# Designing a minibinder for a Xenorhabdus core-binding domain

How can a small protein grip a surface that mixes charges, hydroxyl groups and aromatic rings? This site on the core-binding (CB) domain-containing protein of Xenorhabdus cabanillasii poses that problem: covering a polar group costs it its water, so a binder must offer something in return.

Target sequence: MRAAELERNGVSTQNDTEDLTVGDLLHKYLNDPDLGGKAGKTKKYVLNMLLDSDLSKLTLSELSVSHIIEYCKQRRSTGITPSTINHDVSYLTSVLKSAKPIYNIDYVSNPAYEARPLLIQMG

Starting minibinder, 91 residues: MSDETFEEFRARFERFADHEPSAEVAAFWAEHEDEEFDEEDWEYLFDVLRDPAAIPENMTDFIRALRVQLAEAHPEEFERRLRELWEELNR

Structure prediction before any mutation:
Amino acid sequence: MRAAELERNGVSTQNDTEDLTVGDLLHKYLNDPDLGGKAGKTKKYVLNMLLDSDLSKLTLSELSVSHIIEYCKQRRSTGITPSTINHDVSYLTSVLKSAKPIYNIDYVSNPAYEARPLLIQMG
Amino acid sequence: MSDETFEEFRARFERFADHEPSAEVAAFWAEHEDEEFDEEDWEYLFDVLRDPAAIPENMTDFIRALRVQLAEAHPEEFERRLRELWEELNR
């Protein structure tokens, strides 16, 4: 009874979608025949690169604009142009947008989208 | 920045072909060789080429390979888009 009541009223078990990682979402998107499966070669490559990154280990609820900015700063320190990094962030924006309407995940934030004006300003 | 001829502009990008891709990028291209390029592939490349700081040395292995692949697969379209970029930058 207590376990069933906790699951019915419990936030943690019914909110397992809040524990999903960025990587879990990237994986769903990449394996979706209507979204990632139709993606061009560049988008597939970039999303797989993000899947292998430290960003992918964060839960969706943990992912913040600060995390996006730090990832981008680390990439810029290797000499990569801002244009490349901004494109990569835009692909992540698309993935985050799919969470609620496509996969019914209770997540509506888009830190990658929110980061874009600041990334443009940083140059 | 707008004083160069198209031929001089095009020549700035010939060195992309001098860069062999990493094993990782080469494996990716082999795995996806049967897939067509789409408009996002073109936009990704040409937005990077538009950057005045762009040289092959500050690009990823993937971008360098993408330039070679698109030019080989679609030489007329590549030249057309490169000429359009040059005209844009000479404005």

All structures and binding outcomes here are computed, and none is measured. Each candidate makes its swaps in the reference, the best binder so far, and is compared with it.

## Helix 2 and the target's lysines

Does swapping phenylalanine 28 to histidine make a worse binder?

Prediction: No, a better one. In helix 2, Phe28 lies against target Lys41, Lys44 and Tyr45. Histidine still rests on the latter two and hydrogen-bonds to the Lys41 backbone, suggesting that a polar ring suits this spot. This candidate becomes the reference.

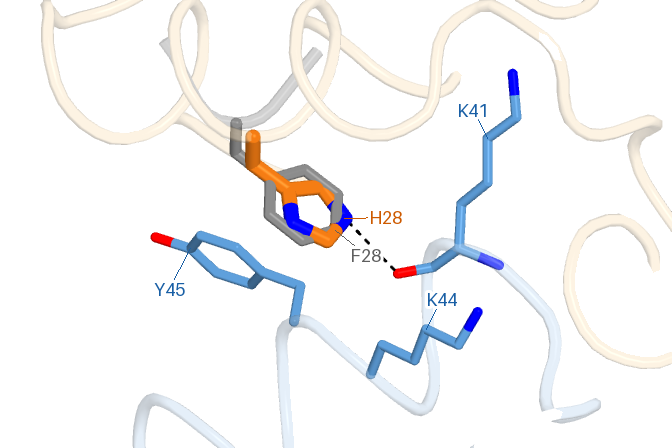
Phenylalanine 28 to histidine beside target Lys41, Lys44 and Tyr45, with the old side chain gray, the new one orange and target residues blue. Dashes in these pictures mark polar contacts in a single prediction; a bond that most other predictions lack is treated as absent in the text.

## Helix 3 and its surroundings

Which way does affinity move with glutamate 40 to isoleucine, tyrosine 44 to tryptophan and aspartate 51 to asparagine?

Prediction: Sharply downward, with no reliable bound structure. In the reference, binder Tyr44 nestles among target Thr42, Val46, His87, Asp88 and Tyr91 and hydrogen-bonds to Asp88. Binder Asp51 bonds to target Ser83, while Glu40 is peripheral. Tryptophan may fit poorly, but the swaps cannot be separated.

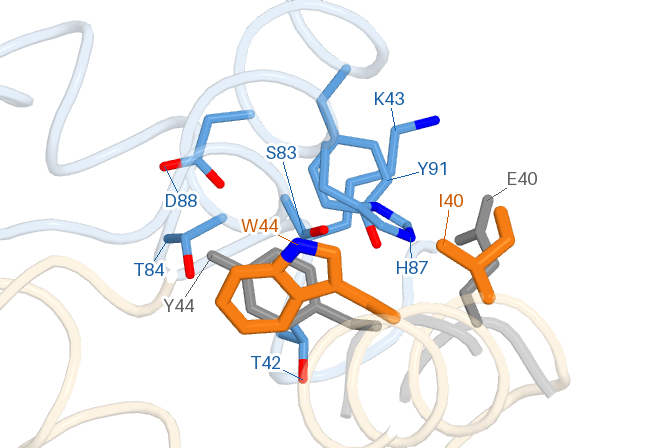
Tyrosine 44 to tryptophan and glutamate 40 to isoleucine, overlaid on the reference pose near target Thr42, His87, Asp88 and Tyr91.

Do glutamate 24 to aspartate, phenylalanine 37 to glycine and tyrosine 44 to phenylalanine sacrifice binding strength?

Prediction: Yes, heavily, and no dependable pose emerges. Position 24 keeps its negative charge, which in the reference sits near target Asp52. Glycine removes a ring that lay on target Lys41, and phenylalanine lacks tyrosine's hydroxyl. Either loss could matter.

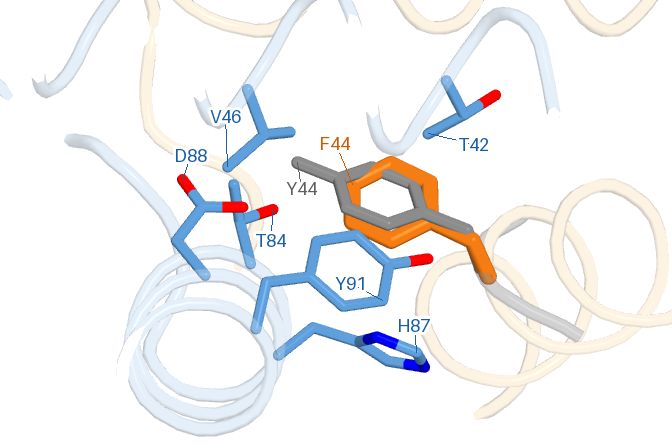
Tyrosine 44 to phenylalanine, overlaid on the reference pose near target Thr42, His87, Asp88 and Tyr91.

Should we worry that glutamate 43 to arginine might harm binding?

Prediction: Yes, binding worsens. Binder Glu43 only grazes target His87, whereas arginine settles against it. The added contact does not explain the decline, and the swap is set aside.

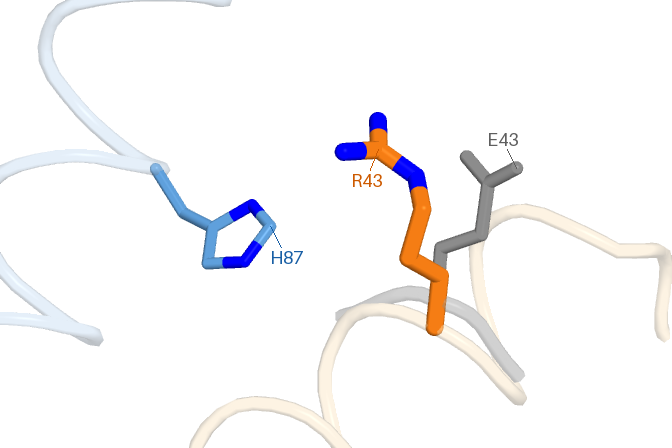
Glutamate 43 to arginine beside target His87.

Is a candidate with aspartate 41 to leucine, glutamate 43 to tyrosine and valine 48 to isoleucine worse than the reference?

Prediction: Yes, far worse, and its placement is uncertain. Binder Asp41 hydrogen-bonds to the side chain and backbone of target Thr42, which leucine's side chain cannot do. That is a plausible cause, though the swaps also add bulk near target His87 and at Val48's contact with target Thr84.

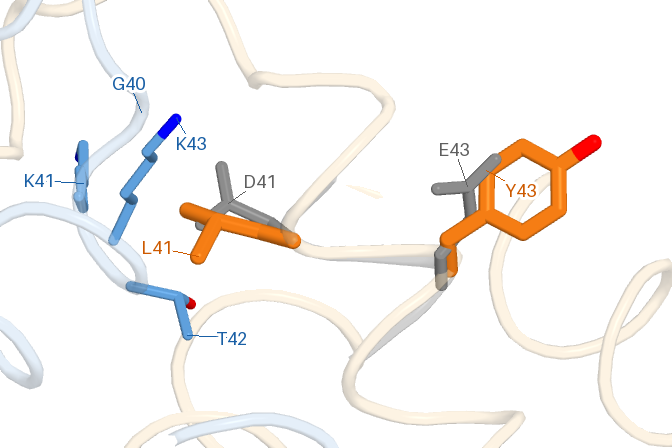
Aspartate 41 to leucine and glutamate 43 to tyrosine, overlaid on the reference pose near target Gly40, Lys41, Thr42 and Lys43.

## Across the helices

Where does affinity go with glutamate 24 to lysine, glutamate 40 to glutamine and isoleucine 63 to lysine?

Prediction: Steeply down. Lys24 turns a like-charge encounter with target Asp52 into a salt bridge, and Gln40 stays peripheral. In helix 4, Lys63 keeps isoleucine's contact with target Thr84 and adds a hydrogen bond.

Elsewhere, however, binder Asp38 loses its bond to the target Gly40 backbone, Asp51 loses its bond to the target Ser83 side chain, and Val48 shifts from target Thr84 to Thr81. The local gains may come at the expense of the overall fit.

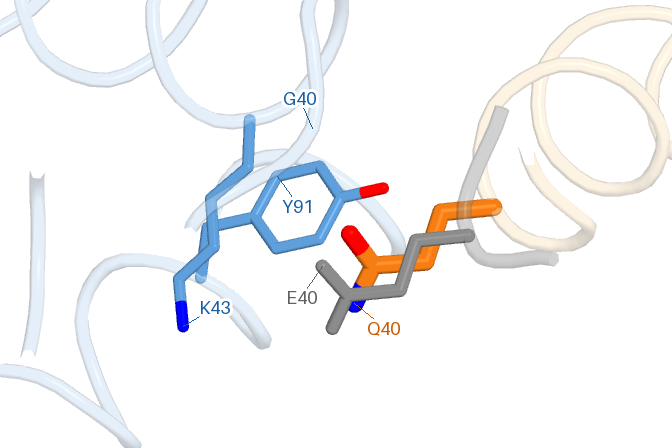
Glutamate 40 to glutamine near target Gly40, Lys43 and Tyr91.

Does histidine 32 to arginine cost binding strength?

Prediction: Yes, a great deal, leaving no trustworthy pose. His32, in helix 2, lies against target Lys41 and Lys44 and makes a backbone hydrogen bond with Lys41. A long, positive side chain may be hard to accommodate beside these lysines, at least with the binder's present neighboring residues.

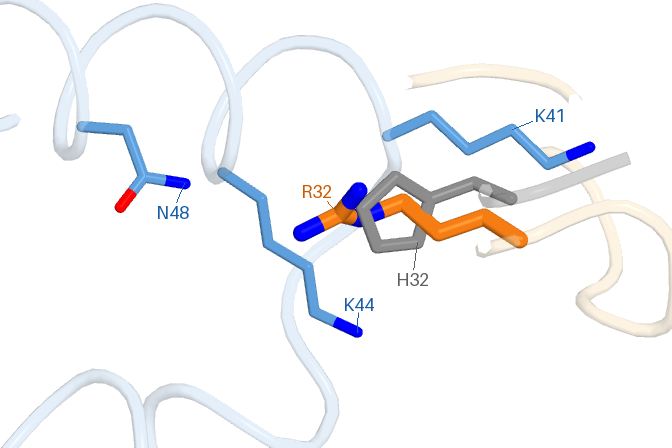
Histidine 32 to arginine near target Lys41, Lys44 and Asn48.

Is there reason to fear for binding with tyrosine 44 to phenylalanine alone?

Prediction: Yes, binding is far weaker, and the model cannot place the binder with confidence. Only the hydroxyl is removed, so its hydrogen bond to target Asp88 is probably central. A bare ring would cover that carboxylate without giving it a partner.

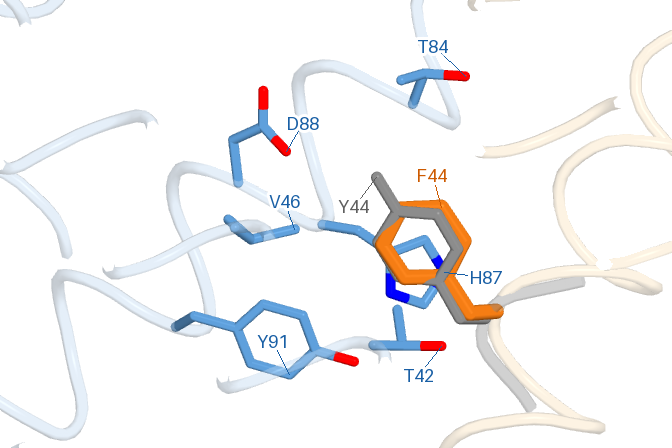
Tyrosine 44 to phenylalanine near target Thr42, Val46, His87, Asp88 and Tyr91.

Do histidine 28 to leucine, tyrosine 44 to threonine and aspartate 51 to leucine give a poorer binder?

Prediction: Yes, a much poorer one, without a settled pose. The leucine side chains cannot reproduce the hydrogen bonds to target Lys41 and Ser83. Threonine has a hydroxyl but is probably too short to reach target Asp88. Any of these may contribute.

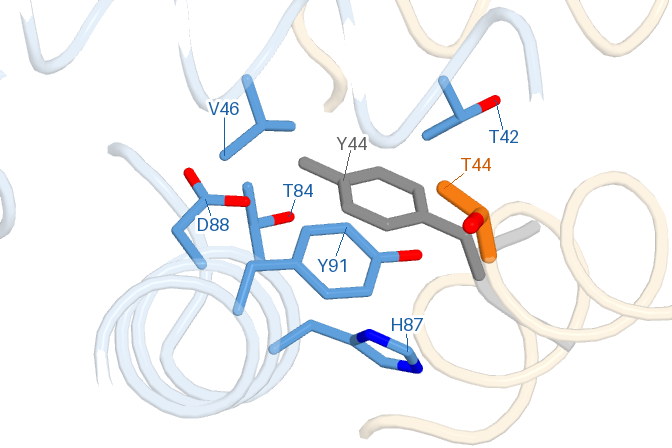
Tyrosine 44 to threonine, overlaid on the reference pose near target Thr42, His87, Asp88 and Tyr91.

## The edge around target Lys41

Which direction does affinity take with glutamate 36 to alanine?

Prediction: Downward. This binder loop position only skims target Lys41, before and after. Nearby Asp38 loses its bond to the target Gly40 backbone, though that need not be the cause. Removing a negative charge near the target's lysines may also matter.

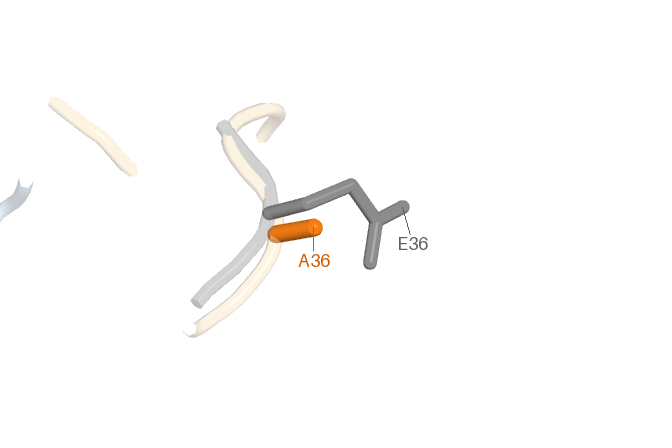
Glutamate 36 to alanine, with no target residue close enough to be drawn.

Is strength sacrificed by histidine 28 to phenylalanine, glutamate 33 to aspartate and isoleucine 55 to asparagine?

Prediction: No, it stays about the same, and the reference stands. Phe28 gives up the hydrogen bond to target Lys41 but lies against Lys41, Lys44 and Tyr45. Position 33 stays marginal, and 55 has no lasting target contact. Binder Asp47 gains a backbone bond with target Ser83, which may compensate. His28's bond thus seems dispensable in this combination.

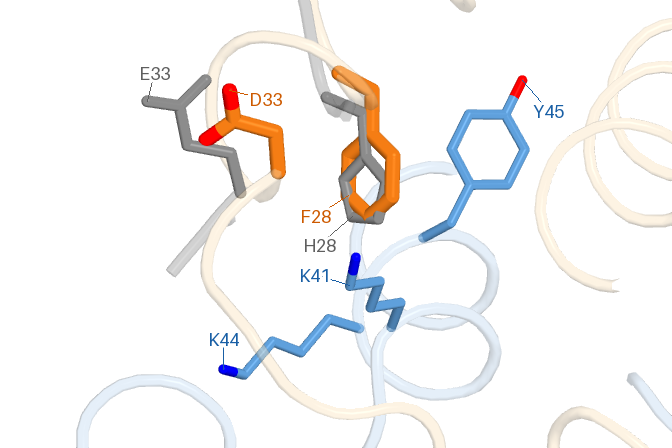
Histidine 28 to phenylalanine and glutamate 33 to aspartate near target Lys41, Lys44 and Tyr45.

Should tryptophan 29 to phenylalanine, histidine 32 to arginine and glutamate 43 to arginine worry us?

Prediction: No, together they enhance binding, and all three enter the new reference. Like tryptophan, Phe29 rests on target Lys41. Arg32 keeps the contact and backbone bond with Lys41, despite the like charge of target Lys44 nearby, and Arg43 leans on target His87. Binder Asp47 gains a backbone bond with target Ser83 and Asp51 a contact with target Thr81, while Asp38 loses its bond to target Gly40.

Each arginine alone weakens predicted binding, so context matters. Perhaps the smaller ring at 29 makes room for Arg32, but no candidate isolates that swap.

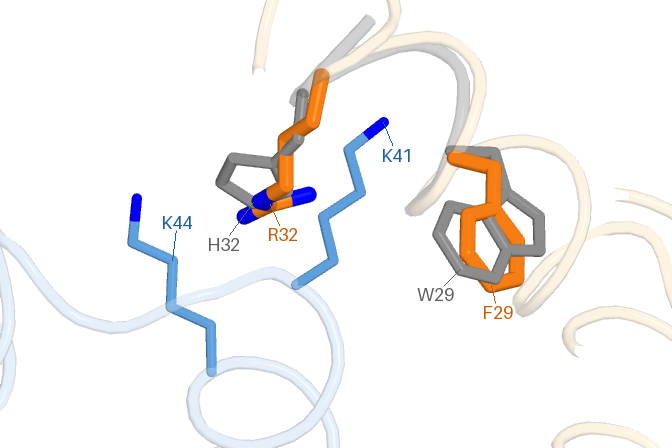
Histidine 32 to arginine and tryptophan 29 to phenylalanine beside target Lys41 and Lys44.

## The face toward target Thr42 and Asp88

Does tyrosine 44 to aspartate bind worse than the reference?

Prediction: Yes, far worse, with no credible docking. Aspartate removes the ring lying against target Thr42, Val46, His87 and Tyr91. It also replaces the hydrogen-bond donor for target Asp88 with a negative charge, which probably repels it.

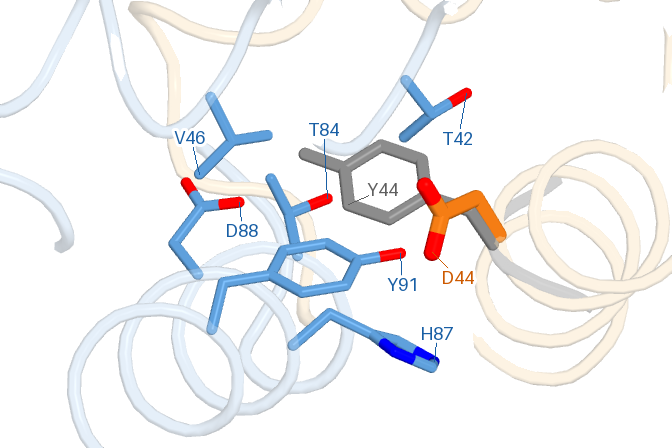
Tyrosine 44 to aspartate, overlaid on the reference pose near target Thr42, His87, Asp88 and Tyr91.

How does affinity respond to glutamate 35 to lysine, tyrosine 44 to tryptophan and aspartate 47 to serine?

Prediction: It falls sharply, and the pose is unresolved. Binder Glu35 forms a salt bridge with target Lys44, so lysine reverses a matched charge. Serine may not reach target His87 as Asp47 does, and tryptophan lacks the hydroxyl for target Asp88. Their separate effects are unknown.

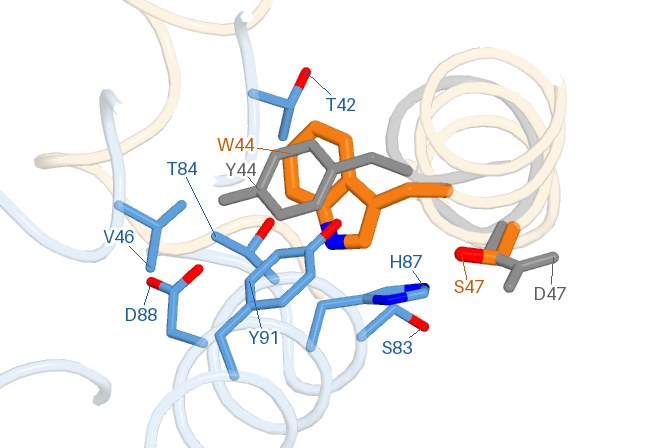
Tyrosine 44 to tryptophan and aspartate 47 to serine, overlaid on the reference pose near target Ser83, His87, Asp88 and Tyr91.

Is binding strength given up when glutamate 36, phenylalanine 37 and aspartate 41 all change to tyrosine?

Prediction: Yes, much of it, and no convincing complex forms. Binder Glu36 skims target Lys41, Phe37 rests on it, and Asp41 bonds to target Thr42. The swaps remove acidic groups and add bulk beside a positive patch, and either change could be responsible.

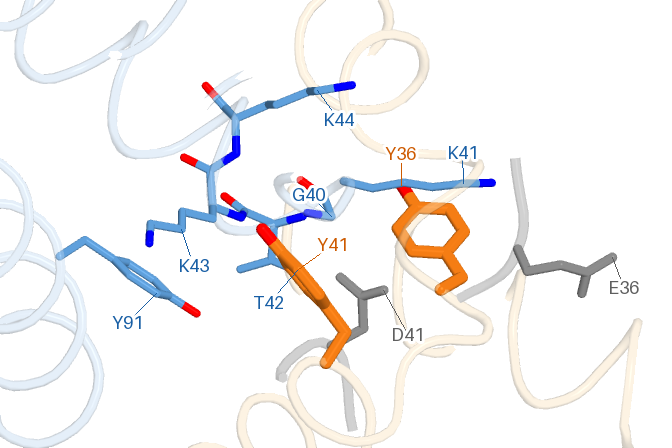
Aspartate 41 to tyrosine and glutamate 36 to tyrosine, overlaid on the reference pose near target Gly40, Lys41, Thr42 and Lys43.

## Contacts at target Tyr45 and Thr84

Might valine 25 to isoleucine, glutamate 33 to asparagine and valine 48 to alanine wreck binding?

Prediction: Yes, binding is much weaker, with no reliable pose. Binder Val25 meets target Tyr45, Val48 meets target Ser83 and Thr84, and Glu33 hardly reaches target Lys41. Isoleucine might crowd one contact while alanine hollows out the other, but neither is tested alone.

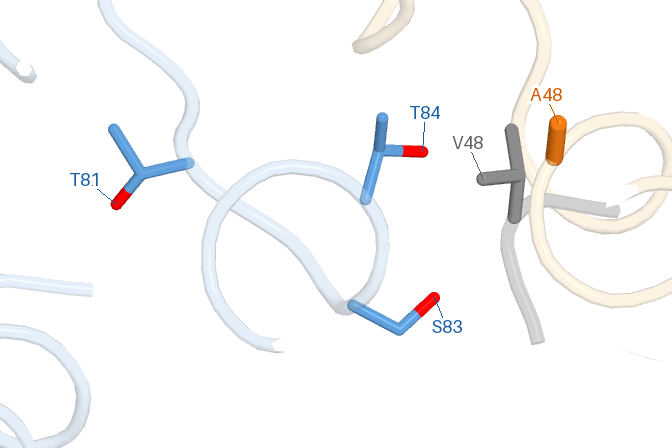
Valine 48 to alanine, overlaid on the reference pose near target Thr81, Ser83 and Thr84.

## What this target wants

The best design carries His28, Phe29, Arg32 and Arg43. It is predicted to bind far better than the start, with a confidently modelled interface.

Final sequence: MSDETFEEFRARFERFADHEPSAEVAAHFAEREDEEFDEEDWRYLFDVLRDPAAIPENMTDFIRALRVQLAEAHPEEFERRLRELWEELNR

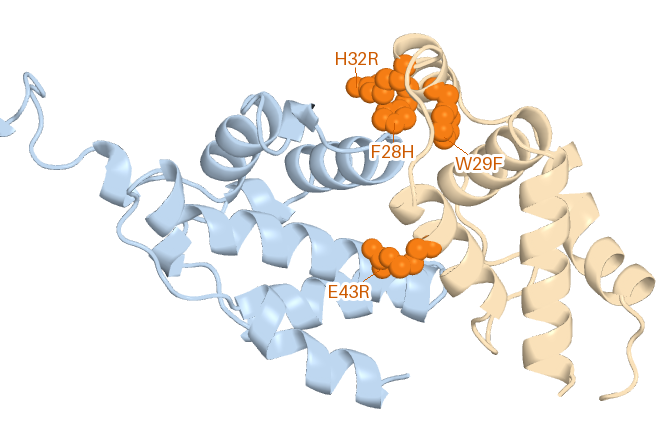
The final complex, with the target pale blue, the binder pale orange and side chains that differ from the start as orange spheres.

The predictions most clearly favor tyrosine at binder position 44, with a ring for packing and a hydroxyl for target Asp88. Around it, they favor keeping Asp41, Asp47 and Asp51 as hydrogen-bond partners for target Thr42, His87 and Ser83, and compact Val48 against target Thr84, though these are changed only in combinations.

At the target's Lys41, Lys44 and Tyr45, the favored binder offers Val25, rings at 28, 29 and 37, and acidic Glu35 and Glu36. Its Phe62 covers target Thr42 and Tyr45 but is never varied.

The predictions argue against replacing Tyr44, stripping acidic groups from the lysine-facing loop, or adding Arg32 or Arg43 singly; those arginines are favored only together with Phe29. A new contact, even a salt bridge, does not ensure better predicted binding.